User: The target is the divalent-cation tolerance protein CutA from Burkholderiales: MDDDNLILVLTNLPDRDIAKKLAGQVIAEKLAACVNISADILSIYNWDGEQQADTEVQLMIKTRQACYARLEALILAQHPYDLPEIIAIPLVAGLPAYFDWVRKETETP

The starting binder is an antibody Fv: VH: QVQLVQSGAEVKKPGASVKVSCKASGYTITYYNIHWVRQAPGQGLEWIGYIGLTDTNVYYNQKFKNRVTMTRDTSTSTAYMELSRLRSEDTAVYYCARLTWIRSTRAYILNIWGQGTTLTVSS VL: DIQMTQSPSSLSASVGDRVTITCKASQSVSSNGYNYLNWYQQKPGKAPKLLIYAASTLQSGVPSRFSGSGSGTDFTLTISPVQAEDFATYYCQQTYDYPWTFGAGTKLELK

In silico complex, binder last:
């Protein structure tokens, strides 16, 4: 597989302050080119036999497939939840110059 | 119903290694971090570190970093802590505990504990 | 490392007394209105039992005679009235920063 394939990684956090801190660290470590932070979302799910309804903030992380393992490790080290959502979606098409920029910004020396 | 059951007491000589097991039941072991805490005789509690949701999601107190390894076996729902190059000061009771995060207070709590495993290190 | 200093190291009390135990952190263990401070009870030969989390929130199943207060660096556990089953050792713990650290403990003994 082409490790330069681009992905969108999603994870949800309990508030904007935690989200900003994690996003900043992801960018500083060159594990993504860009992180978007959503407005509040409502998450509905079952946990321990009880339905939950929680307000969250989503990070949308644009990076290379090659960065995923290190990105996951960073998120797990910082994420407050017992079982955090961390999922990747392949980017099948996009503006070539933007994709080139994402690859460039996630290169390690 | 949620329960952590640890392996039995160990007697070791200085320089040896010990591997303590912590078997989880009543929940999915890969959904929660397992922390390890020890207590020397007549002393307080000392945090050793944790193993989280993946085999590489570990964090060790620097005091133990080069001597401790935490692993798990998901097929048996068991976490392990191995301490090497044992010294007499490693004599302690070793506990595993499950971490829970409480959303409303943002608190990290250790509310489910194993019964403890006594390690004696003597020549 | 954040040092947690408990006082007193031991104290004697009678059933019915009001007891106060303090815990002082070497730096703040609070952020954005959240307190990363827990209290545990431990009896001889037993694992620690969580009493209070987030400085003041009572764990499920813990009697209301236990209460906690404080923020920043200064925290207090209060037991009122003391019951026979409360003679034990009490530990504070910070979860603000790694390594997580406990106080040295306060032994509550029957007078």
């Amino acid at each position: 597989m082409d490790d330069d394939n681009l992905i969108l990684v999603l994870t949800n956090l309990p508030d904007r302050d935690i989200a900003k801190k994690l996003a900043g660290q992801v960018i500083a470590e060159k594990l993504a080119a860009c992180v978007n932070i959503s407005a509040d979302i409502l998450s509905i799910y079952n946990w321990d036999g009880e339905q939950q309804a929680d307000t969250e903030v989503q990070l949308m992380i644009k990076t290379r497939q090659a960065c995923y393992a290190r990105l996951e490790a960073l998120i797990l080290a910082q994420h407050p939840y017992d079982l955090p959502e961390i999922i990747a979606i392949p980017l099948v098409a996009g503006l070539p110059a933007y994709f080139d920029w994402v690859r460039k910004e996630t290169e390690t020396p | 119903q949620v329960q952590l059951v640890q392996s039995g007491a160990e007697v070791k000589k200085p320089g040896a290694s010990v591997k303590v097991s912590c078997k989880a039941s009543g929940y999915t072991i890969t959904y929660y971090n397992i922390h390890w805490v020890r207590q020397a005789p007549g002393q307080g509690l000392e945090w050793i570190g944790y193993i989280g949701l993946t085999d590489t999601n570990v964090y060790y107190n620097q005091k133990f970093k080069n001597r401790v390894t935490m692993t798990r076996d998901t097929s048996t729902s068991t976490a392990y802590m191995e301490l090497s190059r044992l010294r007499s000061e490693d004599t302690a009771v070793y506990y595993c505990a499950r971490l829970t995060w409480i959303r409303s207070t943002r608190a990290y709590i250790l509310n489910i504990w194993g019964q403890g495993t006594t390690l004696t290190v003597s020549s | 490392d954040i040092q947690m200093t408990q006082s007193p190291s031991s104290l004697s009390a009678s059933v019915g007394d009001r007891v106060t135990i303090t815990c002082k952190a070497s730096q703040s263990v609070s952020s954005n209105g959240y307190n990363y401070l827990n209290w545990y009870q431990q009896k001889p030969g037993k694992a620690p039992k969580l009493l209070i989390y987030a400085a003041s929130t009572l764990q499920s199943g813990v009697p209301s005679r236990f209460s906690g207060s404080g923020s920043g660096t200064d925290f207090t556990l209060t037991i009122s009235p003391v019951q026979a089953e409360d003679f034990a050792t009490y530990y504070c713990q910070q979860t603000y920063d790694y390594p997580w650290t406990f106080g040295a403990g306060t032994k509550l003994e029957l007078k």

Where does it sit on the target?

Expert: Its heavy-chain loops cover a patch centred on the target loop from P80 to P84, which includes the acidic D82. Target P14, W47 and L76 add nonpolar surface, and D15, D54 and E56 add negative charge. Numbering is sequential along each chain. All structures here are computed, and each effect comes from comparing predicted interfaces rather than from measurement.

User: Does heavy-chain L99R push affinity up or down?

Expert: Up, in the prediction, and this variant becomes the current lead. In CDR-H3, the leucine only grazes target D82. Arginine forms a salt bridge with D82 and hydrogen bonds to the target backbone at P80 and Y81. Its long, positive side chain probably helps by satisfying polar groups that leucine cannot.

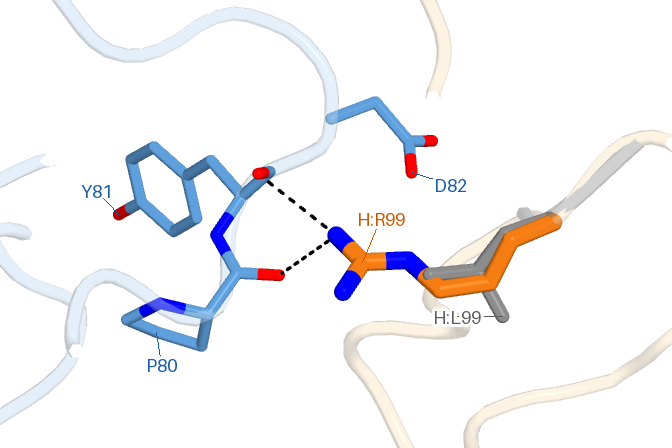
Heavy-chain L99R beside target P80, Y81 and D82, with the old side chain gray, the new one orange and target residues blue. Only one of the repeated predictions is pictured each time, with dashes for its possible hydrogen bonds; the text follows the consensus of the predictions, so the two can differ.

User: Is heavy-chain L53Y favourable for binding?

Expert: No, it is predicted to be strongly unfavourable. This CDR-H2 leucine nestles against target L76, L83 and P84, whereas the tyrosine variant has no reliable modelled placement. The nonpolar patch may lack room for a larger ring with a polar tip.

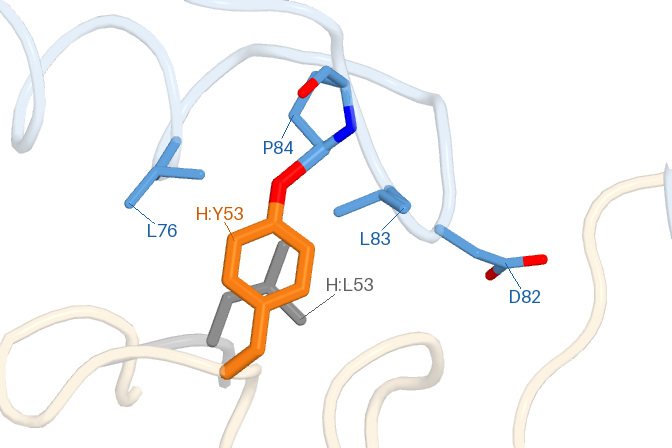
Heavy-chain L53Y with target L76, D82, L83 and P84.

User: Should I prioritize heavy-chain N57L when choosing binders to make?

Expert: No, predicted binding falls far below that of the current lead. Asparagine and leucine both rest against target L76 from this CDR-H2 position, so the contacts do not explain the loss. A hydrophobic neighbour does not guarantee that a hydrophobic replacement helps.

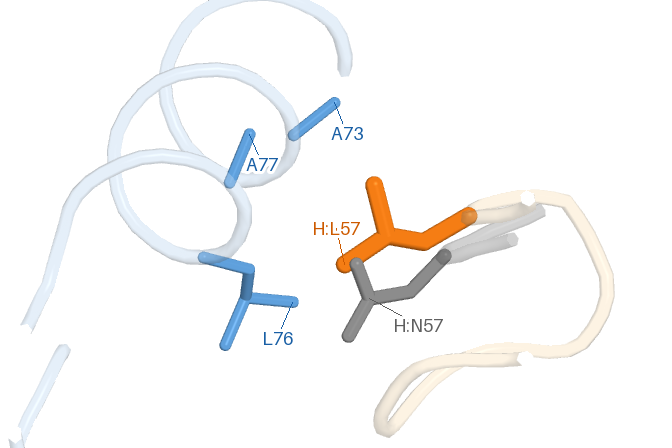
Heavy-chain N57L with target A73, L76 and A77.

User: What does heavy-chain Y31F do to the strength of the complex?

Expert: Nothing notable in the model, so tyrosine stays. Either ring lies against target W47 and L83 from CDR-H1, which suggests that the ring provides the contact and the hydroxyl adds little.

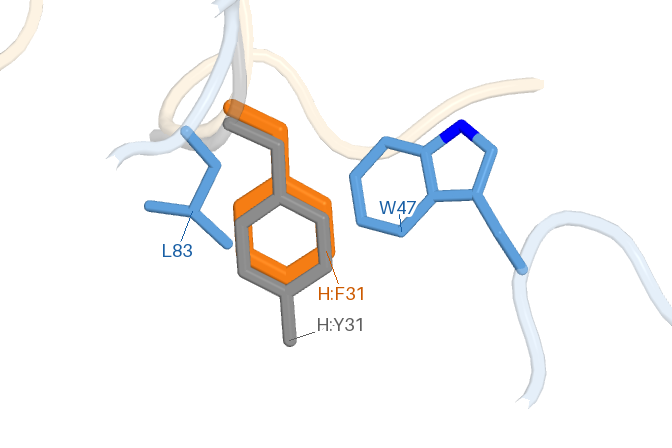
Heavy-chain Y31F with target W47 and L83.

User: Any binding penalty from heavy-chain Y32R?

Expert: None is predicted, and no bonus either. The CDR-H1 tyrosine touches target W47 and D82 and hydrogen bonds to W47. Arginine still leans on W47 but exchanges the other interactions for a salt bridge with target D48. The trade appears even, and the current lead keeps tyrosine.

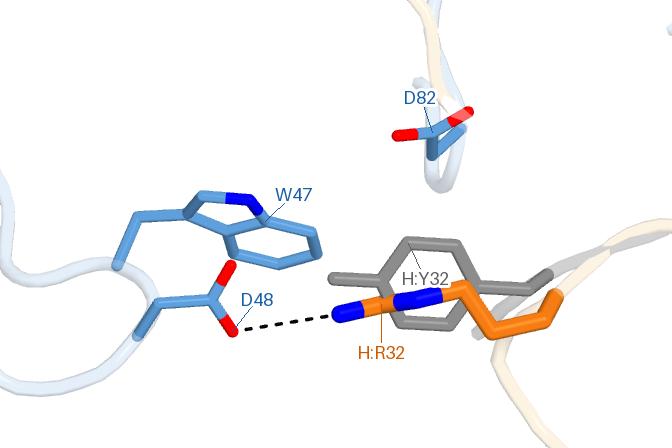
Heavy-chain Y32R with target W47, D48 and D82.

User: Does heavy-chain T100S make this a weaker binder?

Expert: No, computed binding is about the same, and threonine stays. Both residues only brush target D82 from CDR-H3, so the methyl group removed in this step probably does little at the interface.

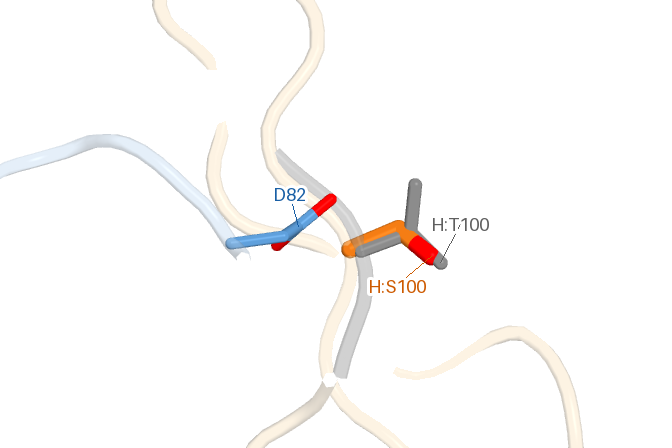
Heavy-chain T100S with target D82.

User: Which way does heavy-chain W101V move affinity?

Expert: Sharply down, according to the prediction. The CDR-H3 tryptophan spreads across target P14, P80 and Y81 and makes a backbone hydrogen bond with target D82. With valine, the complex cannot be modelled with confidence. A small branched side chain probably cannot replace the broad face that tryptophan offers these rings.

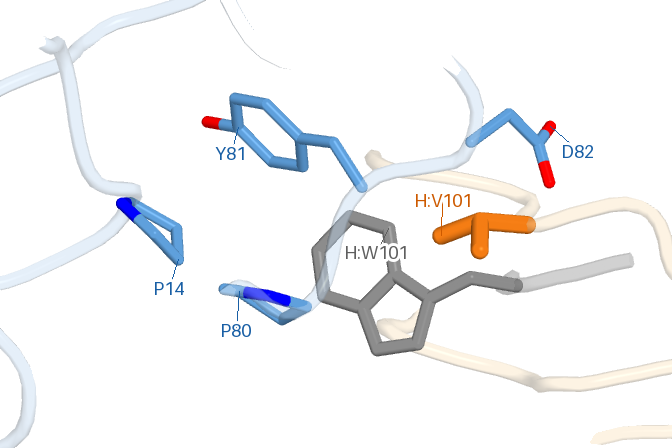
Heavy-chain W101V with target P14, P80, Y81 and D82.

User: Is heavy-chain R106K a favourable change?

Expert: It is predicted to be neutral and is not carried forward. Lysine preserves the salt bridge from CDR-H3 to target D15, so the two positive side chains look interchangeable here.

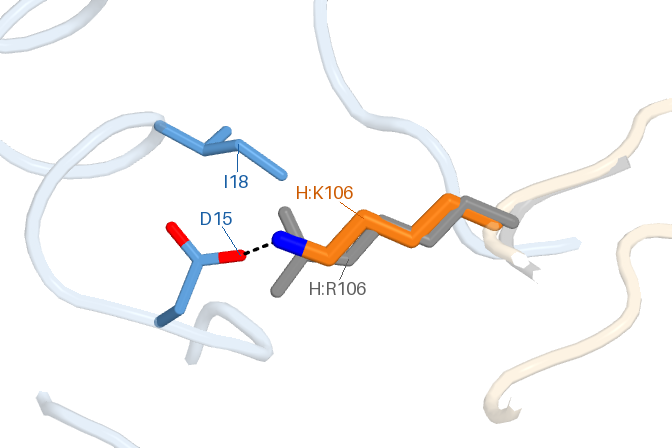
Heavy-chain R106K with target D15 and I18.

User: Does heavy-chain R103K deserve priority?

Expert: No, expected binding falls. In the current lead, this CDR-H3 arginine lies against target D54 and Y81, forming a salt bridge with the first and a hydrogen bond with the second. Lysine keeps the D54 interactions but loses those with Y81, suggesting that charge alone is not enough.

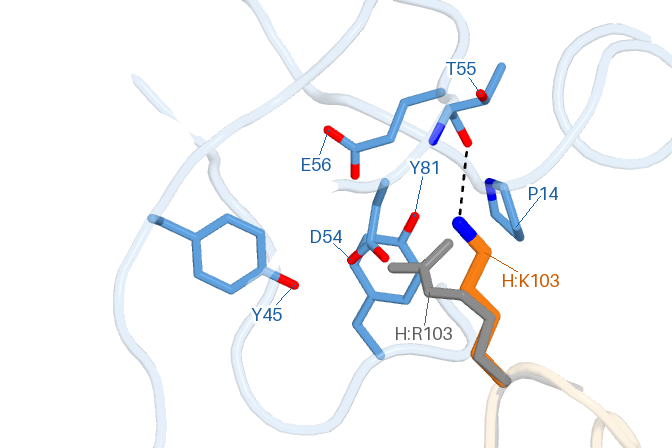
Heavy-chain R103K with target residues including D54, E56 and Y81.

User: How does heavy-chain N57M affect the strength of the complex?

Expert: It greatly weakens the predicted complex. Asparagine touches target L76, but the methionine variant's placement is too uncertain to assign contacts. The position may need asparagine's compact, polar amide.

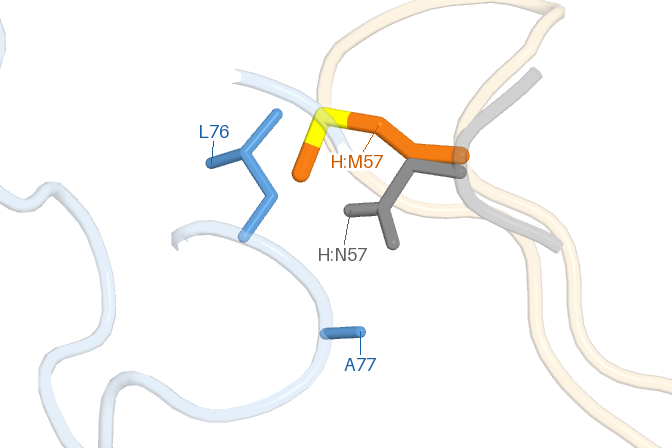
Heavy-chain N57M laid onto the earlier design's pose, with target L76 and A77.

User: Does heavy-chain R103F carry a binding penalty?

Expert: Neither a penalty nor a bonus is predicted, so arginine stays. Phenylalanine gives up the salt bridge and hydrogen bond, yet remains against target D54 and Y81 and also reaches target P14. Meanwhile, heavy-chain R106 gains contact with P14 and a hydrogen bond to its backbone. These gains may offset the losses. Taken with lysine, this suggests that a flat group against target Y81 matters more than charge.

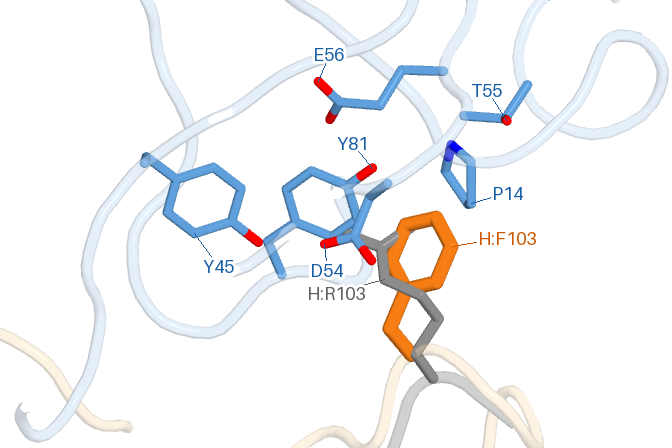
Heavy-chain R103F with target residues including P14, D54 and Y81.

User: Is the binder weaker with heavy-chain T54Y?

Expert: Yes, much weaker in the prediction. The CDR-H2 threonine only skims target E72 and L76, and tyrosine leaves the binding arrangement uncertain. A bulky ring may crowd the target helix or disturb its own loop, since light contact need not mean spare room.

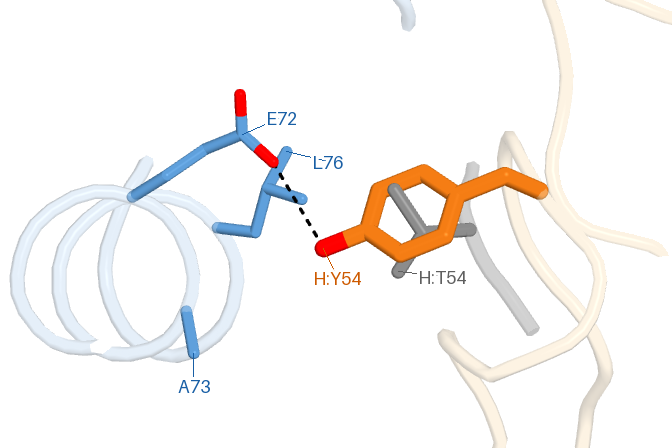
Heavy-chain T54Y with target E72, A73 and L76.

User: Does heavy-chain N57W raise or lower affinity?

Expert: It lowers predicted affinity steeply. Where asparagine sits against target L76, tryptophan yields no trustworthy arrangement. Leucine, methionine and tryptophan differ in shape but are all bulkier and more hydrophobic than asparagine, which points to a preference for something small and polar.

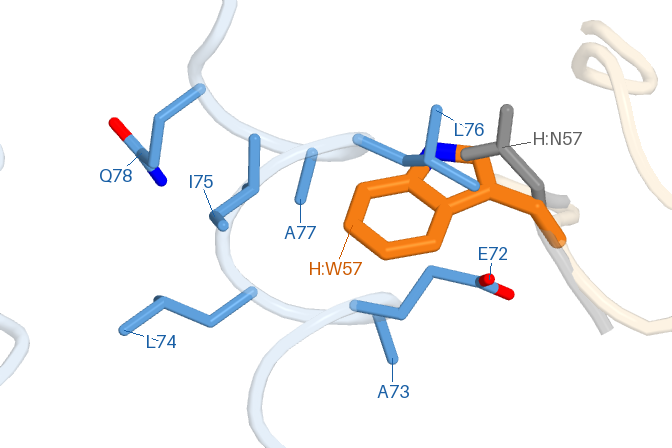
Heavy-chain N57W laid onto the earlier design's pose, with target E72 through Q78.

User: Would heavy-chain R103P be favourable for binding?

Expert: No, it is highly unfavourable in the model. Arginine's interactions with target D54 and Y81 disappear, and proline makes no lasting contact in their place. It is probably too short to reach, and its constrained backbone may also distort CDR-H3.

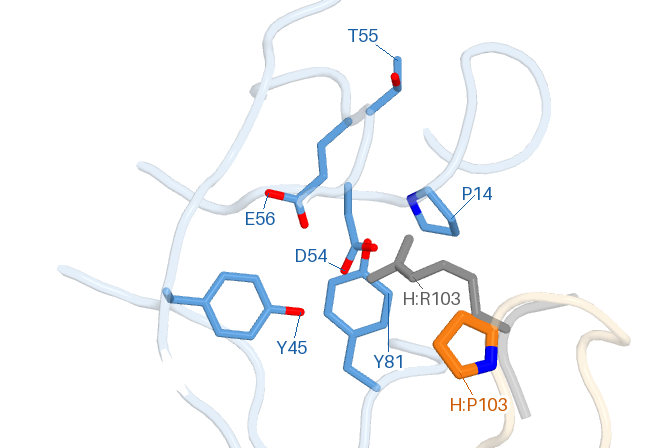
Heavy-chain R103P with target residues including Y45, D54 and Y81.

User: Should I prioritize heavy-chain I29F?

Expert: Yes, predicted binding rises, and it joins L99R in the current lead. Neither isoleucine nor phenylalanine consistently touches the target from this CDR-H1 position, so the contacts do not explain the gain. Better internal support for the loop is one possibility.

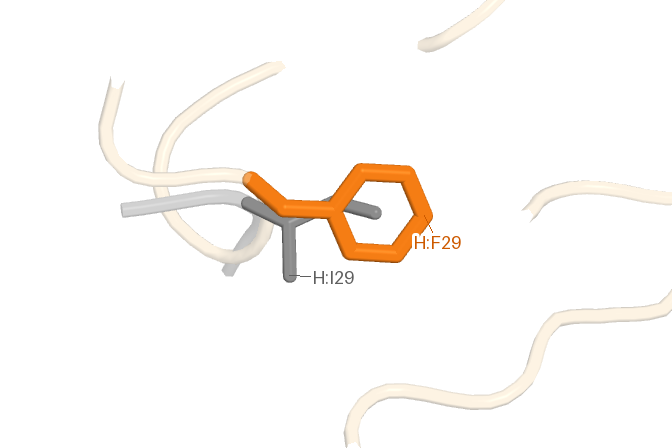
Heavy-chain I29F, with no target residue close enough to be drawn.

User: What does heavy-chain R106H do to the strength of the complex?

Expert: It strengthens the modelled complex and enters the current lead. Arginine rests on target P14 and pairs with D15, whereas histidine only brushes target P14, D15 and I18. The gain comes despite a lost salt bridge, and the contacts offer no clear reason. An exposed charge pair may be worth little when water competes for both partners.

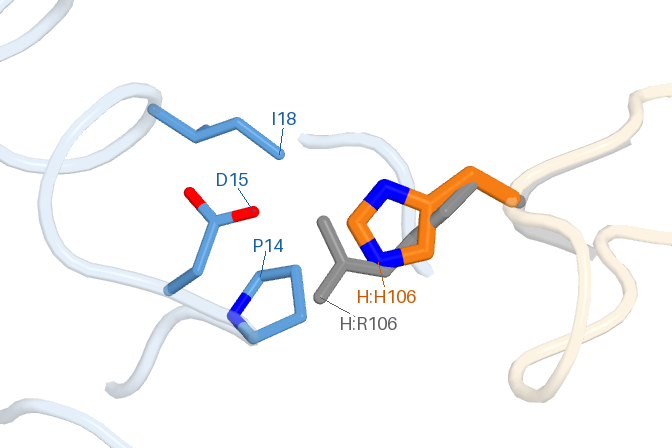
Heavy-chain R106H with target P14, D15 and I18.

User: Any binding penalty from heavy-chain W101D?

Expert: Yes, a large predicted penalty, so tryptophan stays. It covers target P14, P80 and Y81 and has a backbone hydrogen bond with D82, while the aspartate variant cannot be placed reliably. As with valine, losing the broad ring is the likely cause, and a negative charge near target D82 may add repulsion.

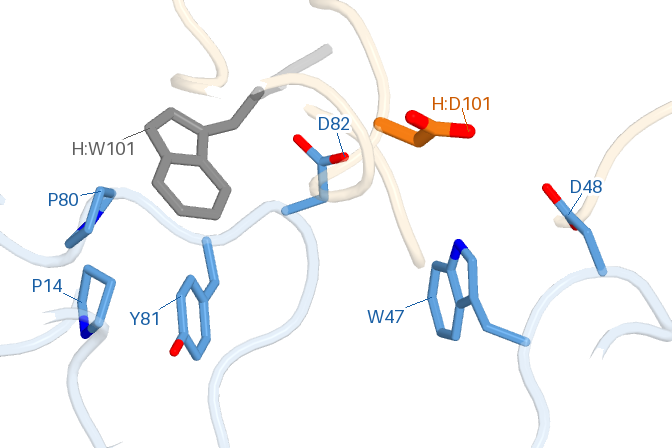
Heavy-chain W101D laid onto the earlier design's pose, with target residues including P14, P80, Y81 and D82.

User: Which design comes out best overall?

Expert: Heavy-chain I29F+L99R+R106H, with the light chain unchanged. It is predicted to bind far better than the start, and its interface is modelled with confidence.

Its sequence is: VH: QVQLVQSGAEVKKPGASVKVSCKASGYTFTYYNIHWVRQAPGQGLEWIGYIGLTDTNVYYNQKFKNRVTMTRDTSTSTAYMELSRLRSEDTAVYYCARRTWIRSTHAYILNIWGQGTTLTVSS VL: DIQMTQSPSSLSASVGDRVTITCKASQSVSSNGYNYLNWYQQKPGKAPKLLIYAASTLQSGVPSRFSGSGSGTDFTLTISPVQAEDFATYYCQQTYDYPWTFGAGTKLELK

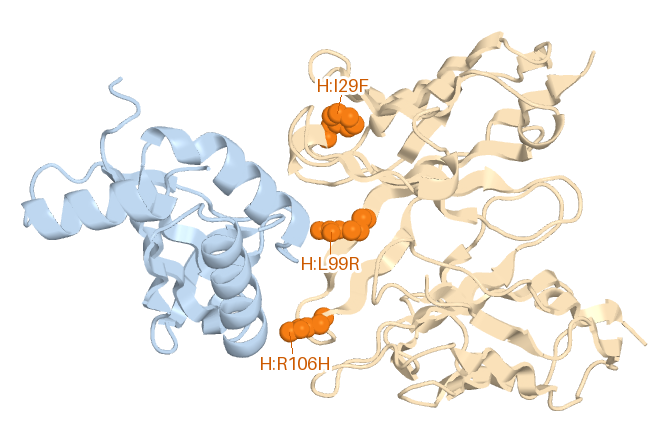
The whole final complex, with the target pale blue, the binder pale orange and side chains that differ from the start as orange spheres.

User: What does this target want from a binder?

Expert: The predictions favour a heavy-chain grip on the target loop from P80 to P84. In CDR-H3, they favour R99 to pair with target D82 and the neighbouring backbone, and the broad ring of W101 over target P14, P80 and Y81. Heavy-chain position 103 does best with a flat group that reaches target Y81, either arginine or phenylalanine.

Around that core, heavy-chain L53 supplies aliphatic contact with target L76, L83 and P84, and either tyrosine or phenylalanine at heavy-chain 31 covers target W47 and L83. Heavy-chain Y108 meets target P80, though no step tests it. Heavy-chain 32 accepts tyrosine or arginine, and 100 accepts threonine or serine. Heavy-chain F29 and H106 are favoured despite little or no direct contact.

The predictions argue against tyrosine at heavy-chain 53 or 54, larger hydrophobic residues in place of N57, small residues in place of W101, and lysine or especially proline at 103.